# Antibody Fv variants against a Camelimonas DUF3253 protein

The target is a DUF3253 domain-containing protein from Camelimonas.

Target sequence: MQRRRGVGVHLGLEEAARALLRAAGEGELVDPAVIARAVGGEKPEGWGPLMQPLRLALVKLAHDGSVIIYRKGTPADPDTFRGLYKVGRGPNFDVWEI

Starting Fv, numbered sequentially along each chain: VH: EVKLLESGGGLVQPGGSQKLSCAASGFTFSTYILSWVRQAPGKGLEWIGEINTDGSKSNYTPSLKDKFIISRDNAKNTLYLQMSKVRSEDTALYYCARTHMFAMDYWGQGTTLTVSS VL: DIVMTQAAFSNPVTLGTSASISCRSSKSVLEINGTQYLYWYLQKPGQSPQLLIYQGPNRFSGVPDRFSSSGSGTDFTLRISRVEAEDVGVYYCAQLVKGRFTFGGGTKLEIK

This is the structural model for those sequences.
Amino acid sequence: MQRRRGVGVHLGLEEAARALLRAAGEGELVDPAVIARAVGGEKPEGWGPLMQPLRLALVKLAHDGSVIIYRKGTPADPDTFRGLYKVGRGPNFDVWEI
Amino acid sequence: EVKLLESGGGLVQPGGSQKLSCAASGFTFSTYILSWVRQAPGKGLEWIGEINTDGSKSNYTPSLKDKFIISRDNAKNTLYLQMSKVRSEDTALYYCARTHMFAMDYWGQGTTLTVSS
Amino acid sequence: DIVMTQAAFSNPVTLGTSASISCRSSKSVLEINGTQYLYWYLQKPGQSPQLLIYQGPNRFSGVPDRFSSSGSGTDFTLRISRVEAEDVGVYYCAQLVKGRFTFGGGTKLEIK
Repeated sequence: MQRRRGVGVHLGLEEAARALLRAAGEGELVDPAVIARAVGGEKPEGWGPLMQPLRLALVKLAHDGSVIIYRKGTPADPDTFRGLYKVGRGPNFDVWEI
Repeated sequence: EVKLLESGGGLVQPGGSQKLSCAASGFTFSTYILSWVRQAPGKGLEWIGEINTDGSKSNYTPSLKDKFIISRDNAKNTLYLQMSKVRSEDTALYYCARTHMFAMDYWGQGTTLTVSS
Repeated sequence: DIVMTQAAFSNPVTLGTSASISCRSSKSVLEINGTQYLYWYLQKPGQSPQLLIYQGPNRFSGVPDRFSSSGSGTDFTLRISRVEAEDVGVYYCAQLVKGRFTFGGGTKLEIK
């Protein structure tokens, strides 16, 4: 049984992020809304509220180097970035699994 | 101002154990990966390993992973290196370093471990 | 295993001229979306290492623009224009792959 993550009762925002980044492959960027829809469904009422908790989860993953936050194709500092972003695998992706 | 200060070095007998500390200040300790690097006398830099932000996981140079344990106490802003069964080749200057954006950007002054014969 | 190779000594240089320090990796340096995980560190005599260049050509905060890195794949060069006396020390290249840093053996910059 997967453990729920983020704000509220949503399962596994961090787990969904890892799964989608794993499926996309090294070097590929994923839109955070795609991750949110994987958890909250295709309707905006389901995935829209997940966007802020997902951002926090992705910032946590970025601090461990598991993901990289990208702005306009360039890596961004997880502590200061603003605006639209995508995420990709970081150099520590799957390093911390134990 | 980011500061890292190692301590706990000194003279140790072969086969002994030692625990090094690294006291950190000037940044939010719990959001950074931290690393240990050593430098044997007259030699280059050797990366030992790193620990993730909450201290739950570590990653080591494979030849060193059974000898060294990296830990951290985020409440005390302190990084540790536990060494066991030390040998003469473990004599070195031991540095801690902070990792930001995948770069070891700030380093301490180092603490020297000397393993006697 | 990855090996980073540097000559132990640079050719001695005259103050104010340029120096080049080479680094070769046994395998291509990790590149993700145009970011090369290659680094340069300087260790001045009696001091801790300091970061000069990170993730390819990027200079760390406070590093003068007379330091630059170029190269790709397995071959990289640190160029120092207008060498100053305080540039004396050992220069290490390094790479990050799968959570591990690997350092080169270091190259000592010598002034004539």

All structures and outcomes described here come from computation, and no affinity has been measured.

## Heavy-chain contacts around target Asp64 and Trp96

The first variant combines heavy Thr53Asn in CDR-H2 with heavy Met101Trp in CDR-H3 and is predicted to diminish binding. Thr53 packs against target His63 and Asp64 in a helix and hydrogen-bonds to Asp64, whereas Asn only grazes His63. Trp101 adds target Pro75 to the Ala76 and Asp77 contacts of Met, but heavy Thr31 and His100 lose their contacts. The broken Asp64 bonds are a plausible cause, although neither mutation is tested alone. The starting Fv remains the working design.

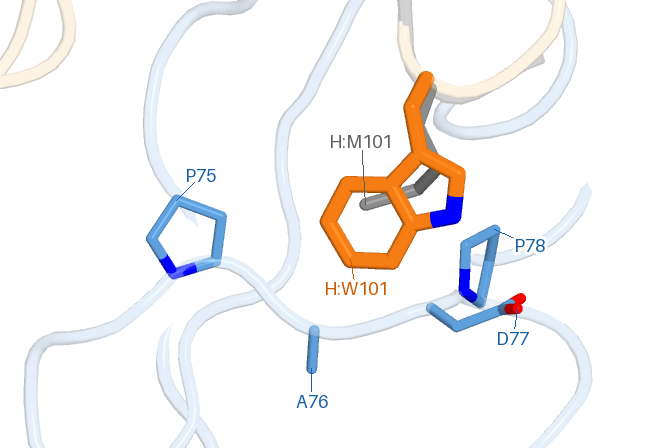
Heavy Met101Trp beside target Pro75, Ala76, Asp77 and Pro78, with the old side chain gray, the new one orange and target residues blue. Only one of the repeated predictions is pictured each time, with dashes for its possible hydrogen bonds; the text follows the consensus of the predictions, so the two can differ.

Heavy Asn52Pro leaves predicted binding about the same and is not kept. Pro rests against target Trp96 as Asn does, though heavy Lys57 loses its packing on that ring. At this stage, the CDR-H2 position apparently does not need an amide.

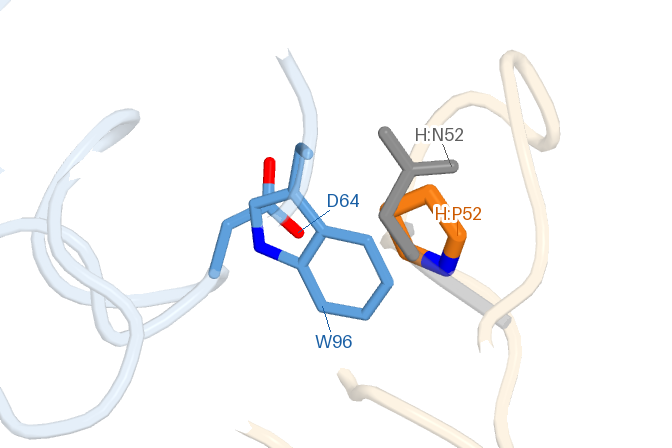
Heavy Asn52Pro with target Asp64 and Trp96.

## The CDR-L1 and CDR-H2 surfaces

Light Asn33Arg, in CDR-L1, is predicted to boost binding and enters the working design. Both residues hydrogen-bond to the backbone of target Gly27 and pack against Gly27 and Tyr70. Arg gives up a hydrogen bond to Tyr70 but reaches target Leu29. Its longer side chain probably covers this patch better, outweighing both that loss and the loss of the bond from heavy His100 to target Asp77.

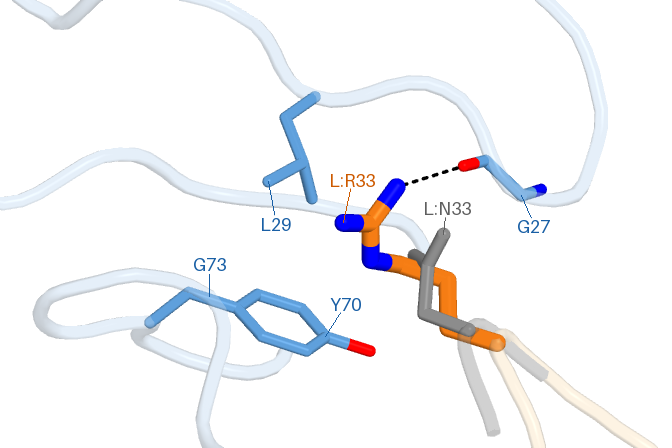
Light Asn33Arg with target Gly27, Leu29, Tyr70 and Gly73.

Predicted binding holds steady with heavy Lys57Met, which is set aside. Lys packs on target Trp96 and hydrogen-bonds to its backbone. Met cannot make that bond but spreads across target Trp96, Glu97 and Ile98, so the wider packing may offset the lost polar contact.

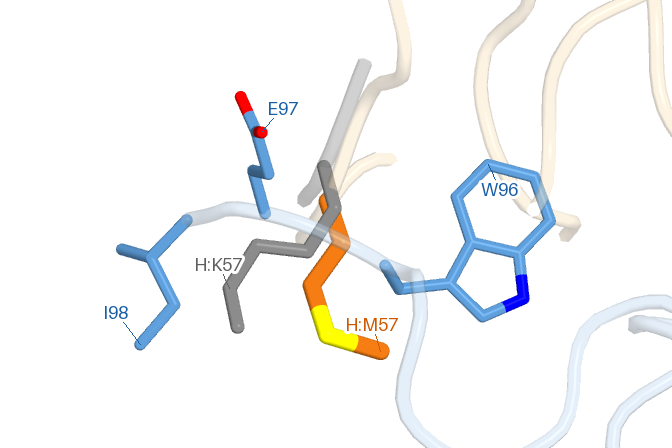
Heavy Lys57Met with target Trp96, Glu97 and Ile98.

Heavy Asp54Glu also has little predicted effect and is not adopted. Asp only brushes target Lys60, while the longer Glu forms a salt bridge with it, and heavy His100 regains its bond to target Asp77. The cost of stripping water from charged groups may cancel the benefit of pairing them.

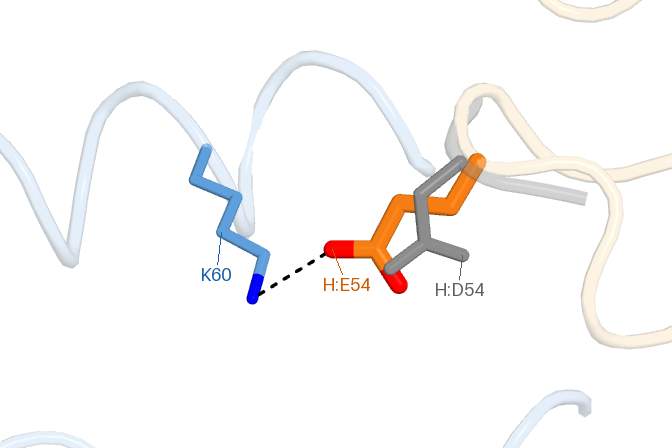
Heavy Asp54Glu with target Lys60.

Together, light Arg33Asn and light Asn58Ile are predicted to diminish binding, so the working design stands. The reversion keeps the bond to target Gly27 but loses Leu29, while heavy His100 again bonds to target Asp77. Light position 58, in CDR-L2, makes no lasting contact as either residue. Given the earlier single mutation, losing Arg33 is the likelier cause.

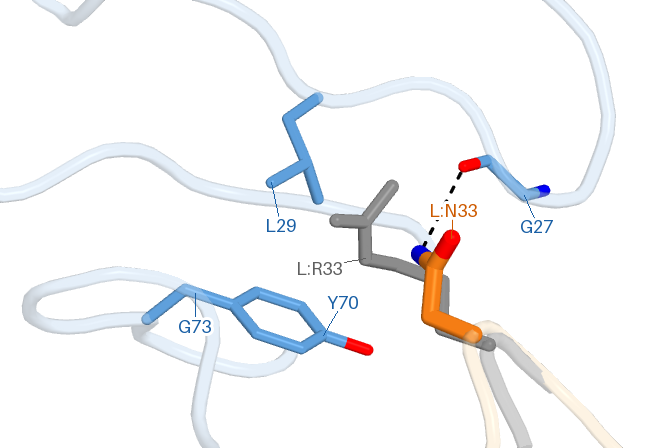
Light Arg33Asn with target Gly27, Leu29, Tyr70 and Gly73.

With light Ile32His, predicted binding is essentially unchanged, and Ile stays. Ile lightly touches target Tyr70 and Arg89 to Pro91, whereas His packs against target Glu26. Light Leu30 loses target Pro91, light Arg33 stops packing on target Gly27, and heavy His100 bonds to target Asp77. These exchanges appear to balance.

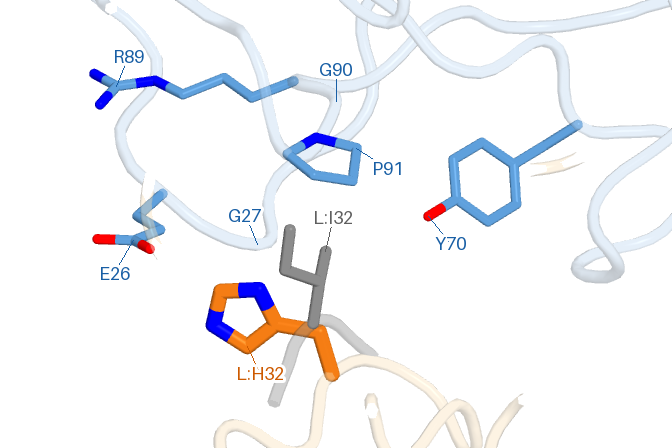
Light Ile32His with target Glu26, Gly27, Tyr70, Arg89, Gly90 and Pro91.

Heavy Ile51Leu is predicted to be neutral and is dropped. Both isomers merely skim target Trp96. Elsewhere, heavy Asn52 hydrogen-bonds to target Asp64 and light Gly99 forms a backbone bond with target Pro91, but heavy Lys57 approaches target Arg18, where like charges may offset those gains.

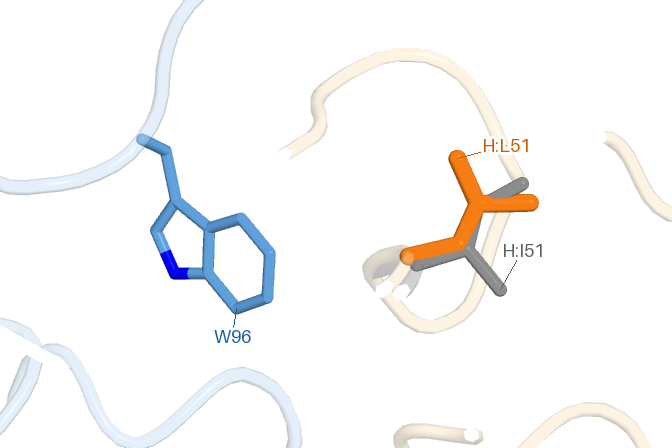
Heavy Ile51Leu with target Trp96.

## CDR-H3 and its neighboring loops

Heavy Phe102Asn is predicted to boost binding greatly and is carried forward. Phe packs against target Gly65, Ile68 and Pro91. Asn keeps only Pro91, while the adjacent heavy Met101 gains target Pro78. Because the mutated residue makes fewer contacts, one inference is that the aromatic ring crowds this site and a small polar side chain lets CDR-H3 settle better.

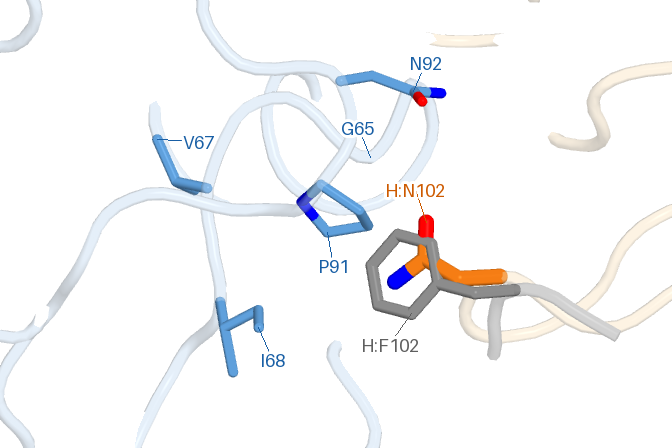
Heavy Phe102Asn with target Gly65, Val67, Ile68, Pro91 and Asn92.

Pairing heavy Thr31Ser with heavy His100Tyr brings no clear change in predicted binding, and neither is retained. In CDR-H1, Ser preserves the packing of Thr on target His63. Tyr packs against and hydrogen-bonds to target Asp77 and Asp79, where His only grazes Asp77, and heavy Asp54 gains a salt bridge to target Lys60. The contacts do not explain why these additions bring no benefit.

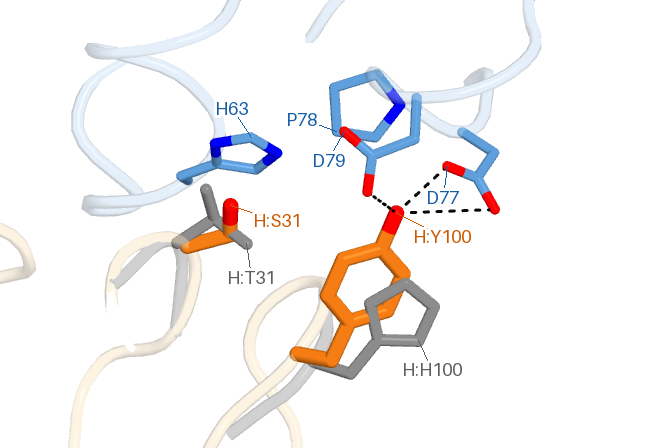
Heavy His100Tyr and Thr31Ser with target His63, Asp77, Pro78 and Asp79.

Heavy Leu34Met leaves predicted binding where it was and is not taken up. Neither hydrophobic residue makes a stable target contact from this CDR-H1 position, consistent with a neutral exchange.

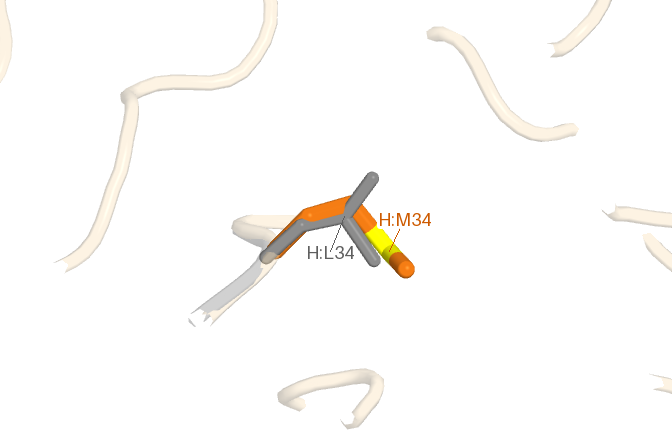
Heavy Leu34Met, with no target residue close enough to be drawn.

The variant carrying heavy Thr31Val and light Ile32Phe is predicted to diminish binding sharply and is discarded. Val still packs on target His63 and adds a backbone hydrogen bond to it. Phe packs on target Glu26, abandoning the faint contacts of Ile with Tyr70 and Arg89 to Pro91. The Fv shifts on the target, and heavy Met101 and light Leu30 lose target Pro78 and Pro91, respectively. That displacement may explain the decline, but it cannot be assigned to either mutation, particularly as His reaches Glu26 from light position 32 without penalty.

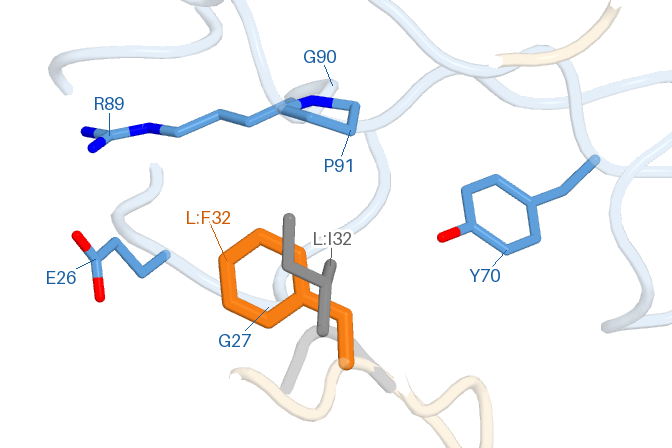
Light Ile32Phe with target Glu26, Gly27, Tyr70, Arg89, Gly90 and Pro91.

Light Tyr37Ile with light Gly99Leu is likewise predicted to diminish binding substantially, leaving the working design as it is. Tyr37 packs on target Pro91, a contact that Ile lacks. In CDR-L3, Gly99 lies lightly against target Pro91, Asn92 and Val95, whereas Leu grazes only Val95. Heavy Tyr32 gains a hydrogen bond to target Asp79 and heavy His100 packs on target Pro78, but these apparently cannot replace the light chain's fit around Pro91.

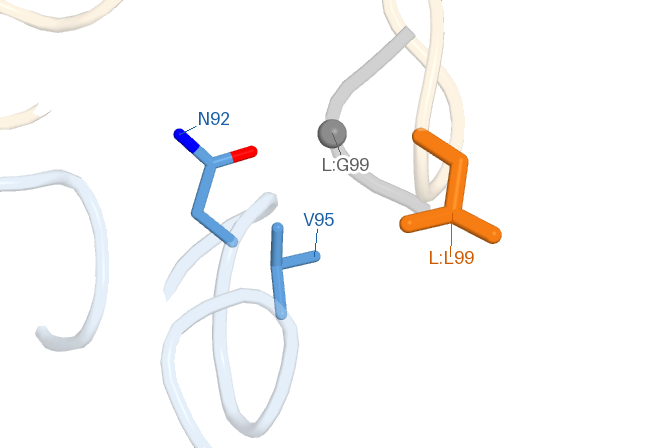
Light Gly99Leu with target Asn92 and Val95.

Heavy Asn102Tyr plus light Tyr37Phe is predicted to diminish binding markedly and is not kept. Tyr102 restores packing on target Gly65 and Ile68 and hydrogen-bonds to the Val67 backbone, while heavy Met101 loses target Pro78. Phe37 retains the Pro91 contact. The pattern mirrors Phe102Asn in reverse, suggesting that a ring at heavy position 102 is unfavorable, although the missing hydroxyl at light position 37 could contribute.

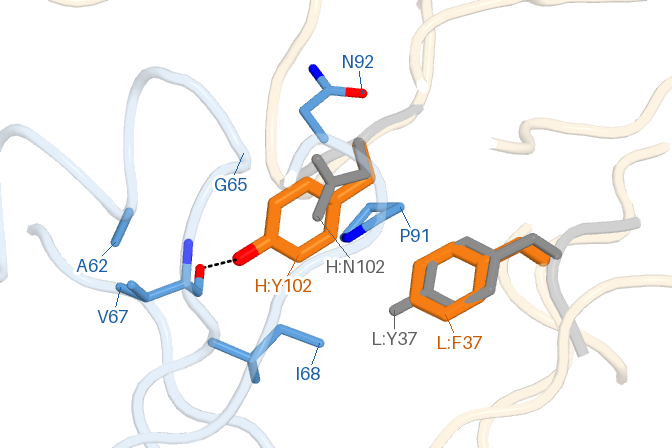
Heavy Asn102Tyr and light Tyr37Phe with target Ala62, Gly65, Val67, Ile68, Pro91 and Asn92.

## Heavy-chain edges near target Trp96 and Asp79

Heavy Ser58Ala makes no appreciable difference to predicted binding, so Ser stays. Both small residues only brush target Trp96, suggesting that the hydroxyl contributes little at this CDR-H2 position.

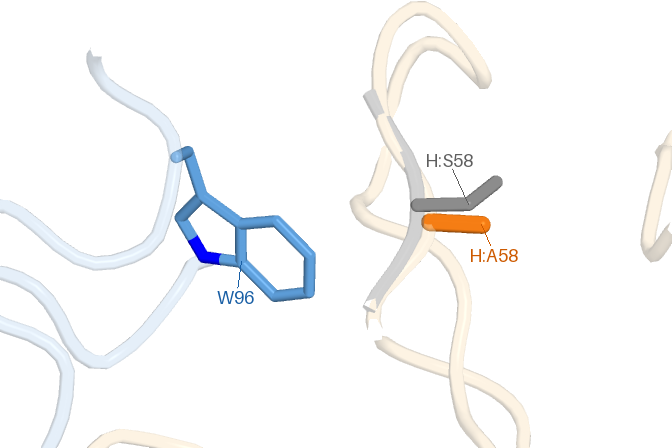
Heavy Ser58Ala with target Trp96.

Heavy Tyr32Lys and heavy Ser58His together are predicted to boost binding, and both join the working design. Tyr32 scarcely contacts target Asp79, whereas Lys forms a salt bridge, matching this acidic loop. His58 replaces a faint Trp96 contact with a backbone-to-backbone hydrogen bond to target Glu97. Heavy Thr31 also gains a backbone bond to target His63, and heavy Asn52 packs on and bonds to target Asp64. Either mutation, or both, could account for the gain.

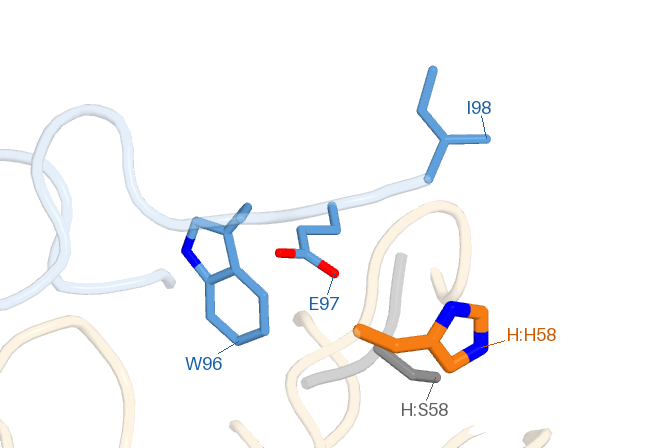
Heavy Ser58His with target Trp96, Glu97 and Ile98.

## The complete interface

The best design overall carries heavy Tyr32Lys, Ser58His and Phe102Asn and light Asn33Arg. Relative to the starting Fv, this set is predicted to boost binding greatly, and its interface is modelled with confidence.

Final sequence: VH: EVKLLESGGGLVQPGGSQKLSCAASGFTFSTKILSWVRQAPGKGLEWIGEINTDGSKHNYTPSLKDKFIISRDNAKNTLYLQMSKVRSEDTALYYCARTHMNAMDYWGQGTTLTVSS VL: DIVMTQAAFSNPVTLGTSASISCRSSKSVLEIRGTQYLYWYLQKPGQSPQLLIYQGPNRFSGVPDRFSSSGSGTDFTLRISRVEAEDVGVYYCAQLVKGRFTFGGGTKLEIK

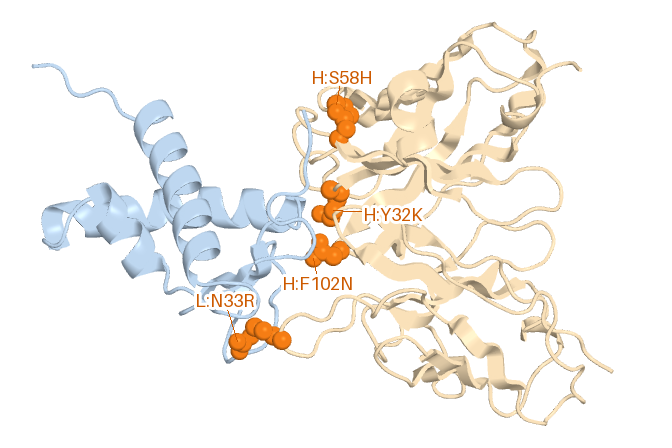
The whole final complex, with the target pale blue, the binder pale orange and side chains that differ from the start as orange spheres.

The predictions favor a small polar residue at heavy position 102, beside target Pro91, and the long side chain of Arg at light position 33, spanning target Gly27, Leu29 and Tyr70. These are the gains traced to single mutations. Heavy Lys32, opposite target Asp79, and heavy His58, alongside target Glu97, are supported only as a pair.

The models also favor preserving the surrounding contacts. Heavy Thr31 and the hydrogen-bonding Thr53 engage the target helix at His63 and Asp64, and heavy Met101 lies against target Asp77 and Pro78. Heavy Ile33, Glu50, Asn52, Lys57 and Asn59 pack around target Trp96, while hydrophobic and aromatic light Leu30, Ile32, Tyr37 and Leu96 surround target Pro91.

The predictions argue against an aromatic ring at heavy position 102 and, less directly, against combinations that break the bonds from heavy Thr53, shift the Fv or loosen the light chain's fit around target Pro91. Extra contacts alone are a poor guide, since several variants add hydrogen bonds or a salt bridge without any predicted gain in binding.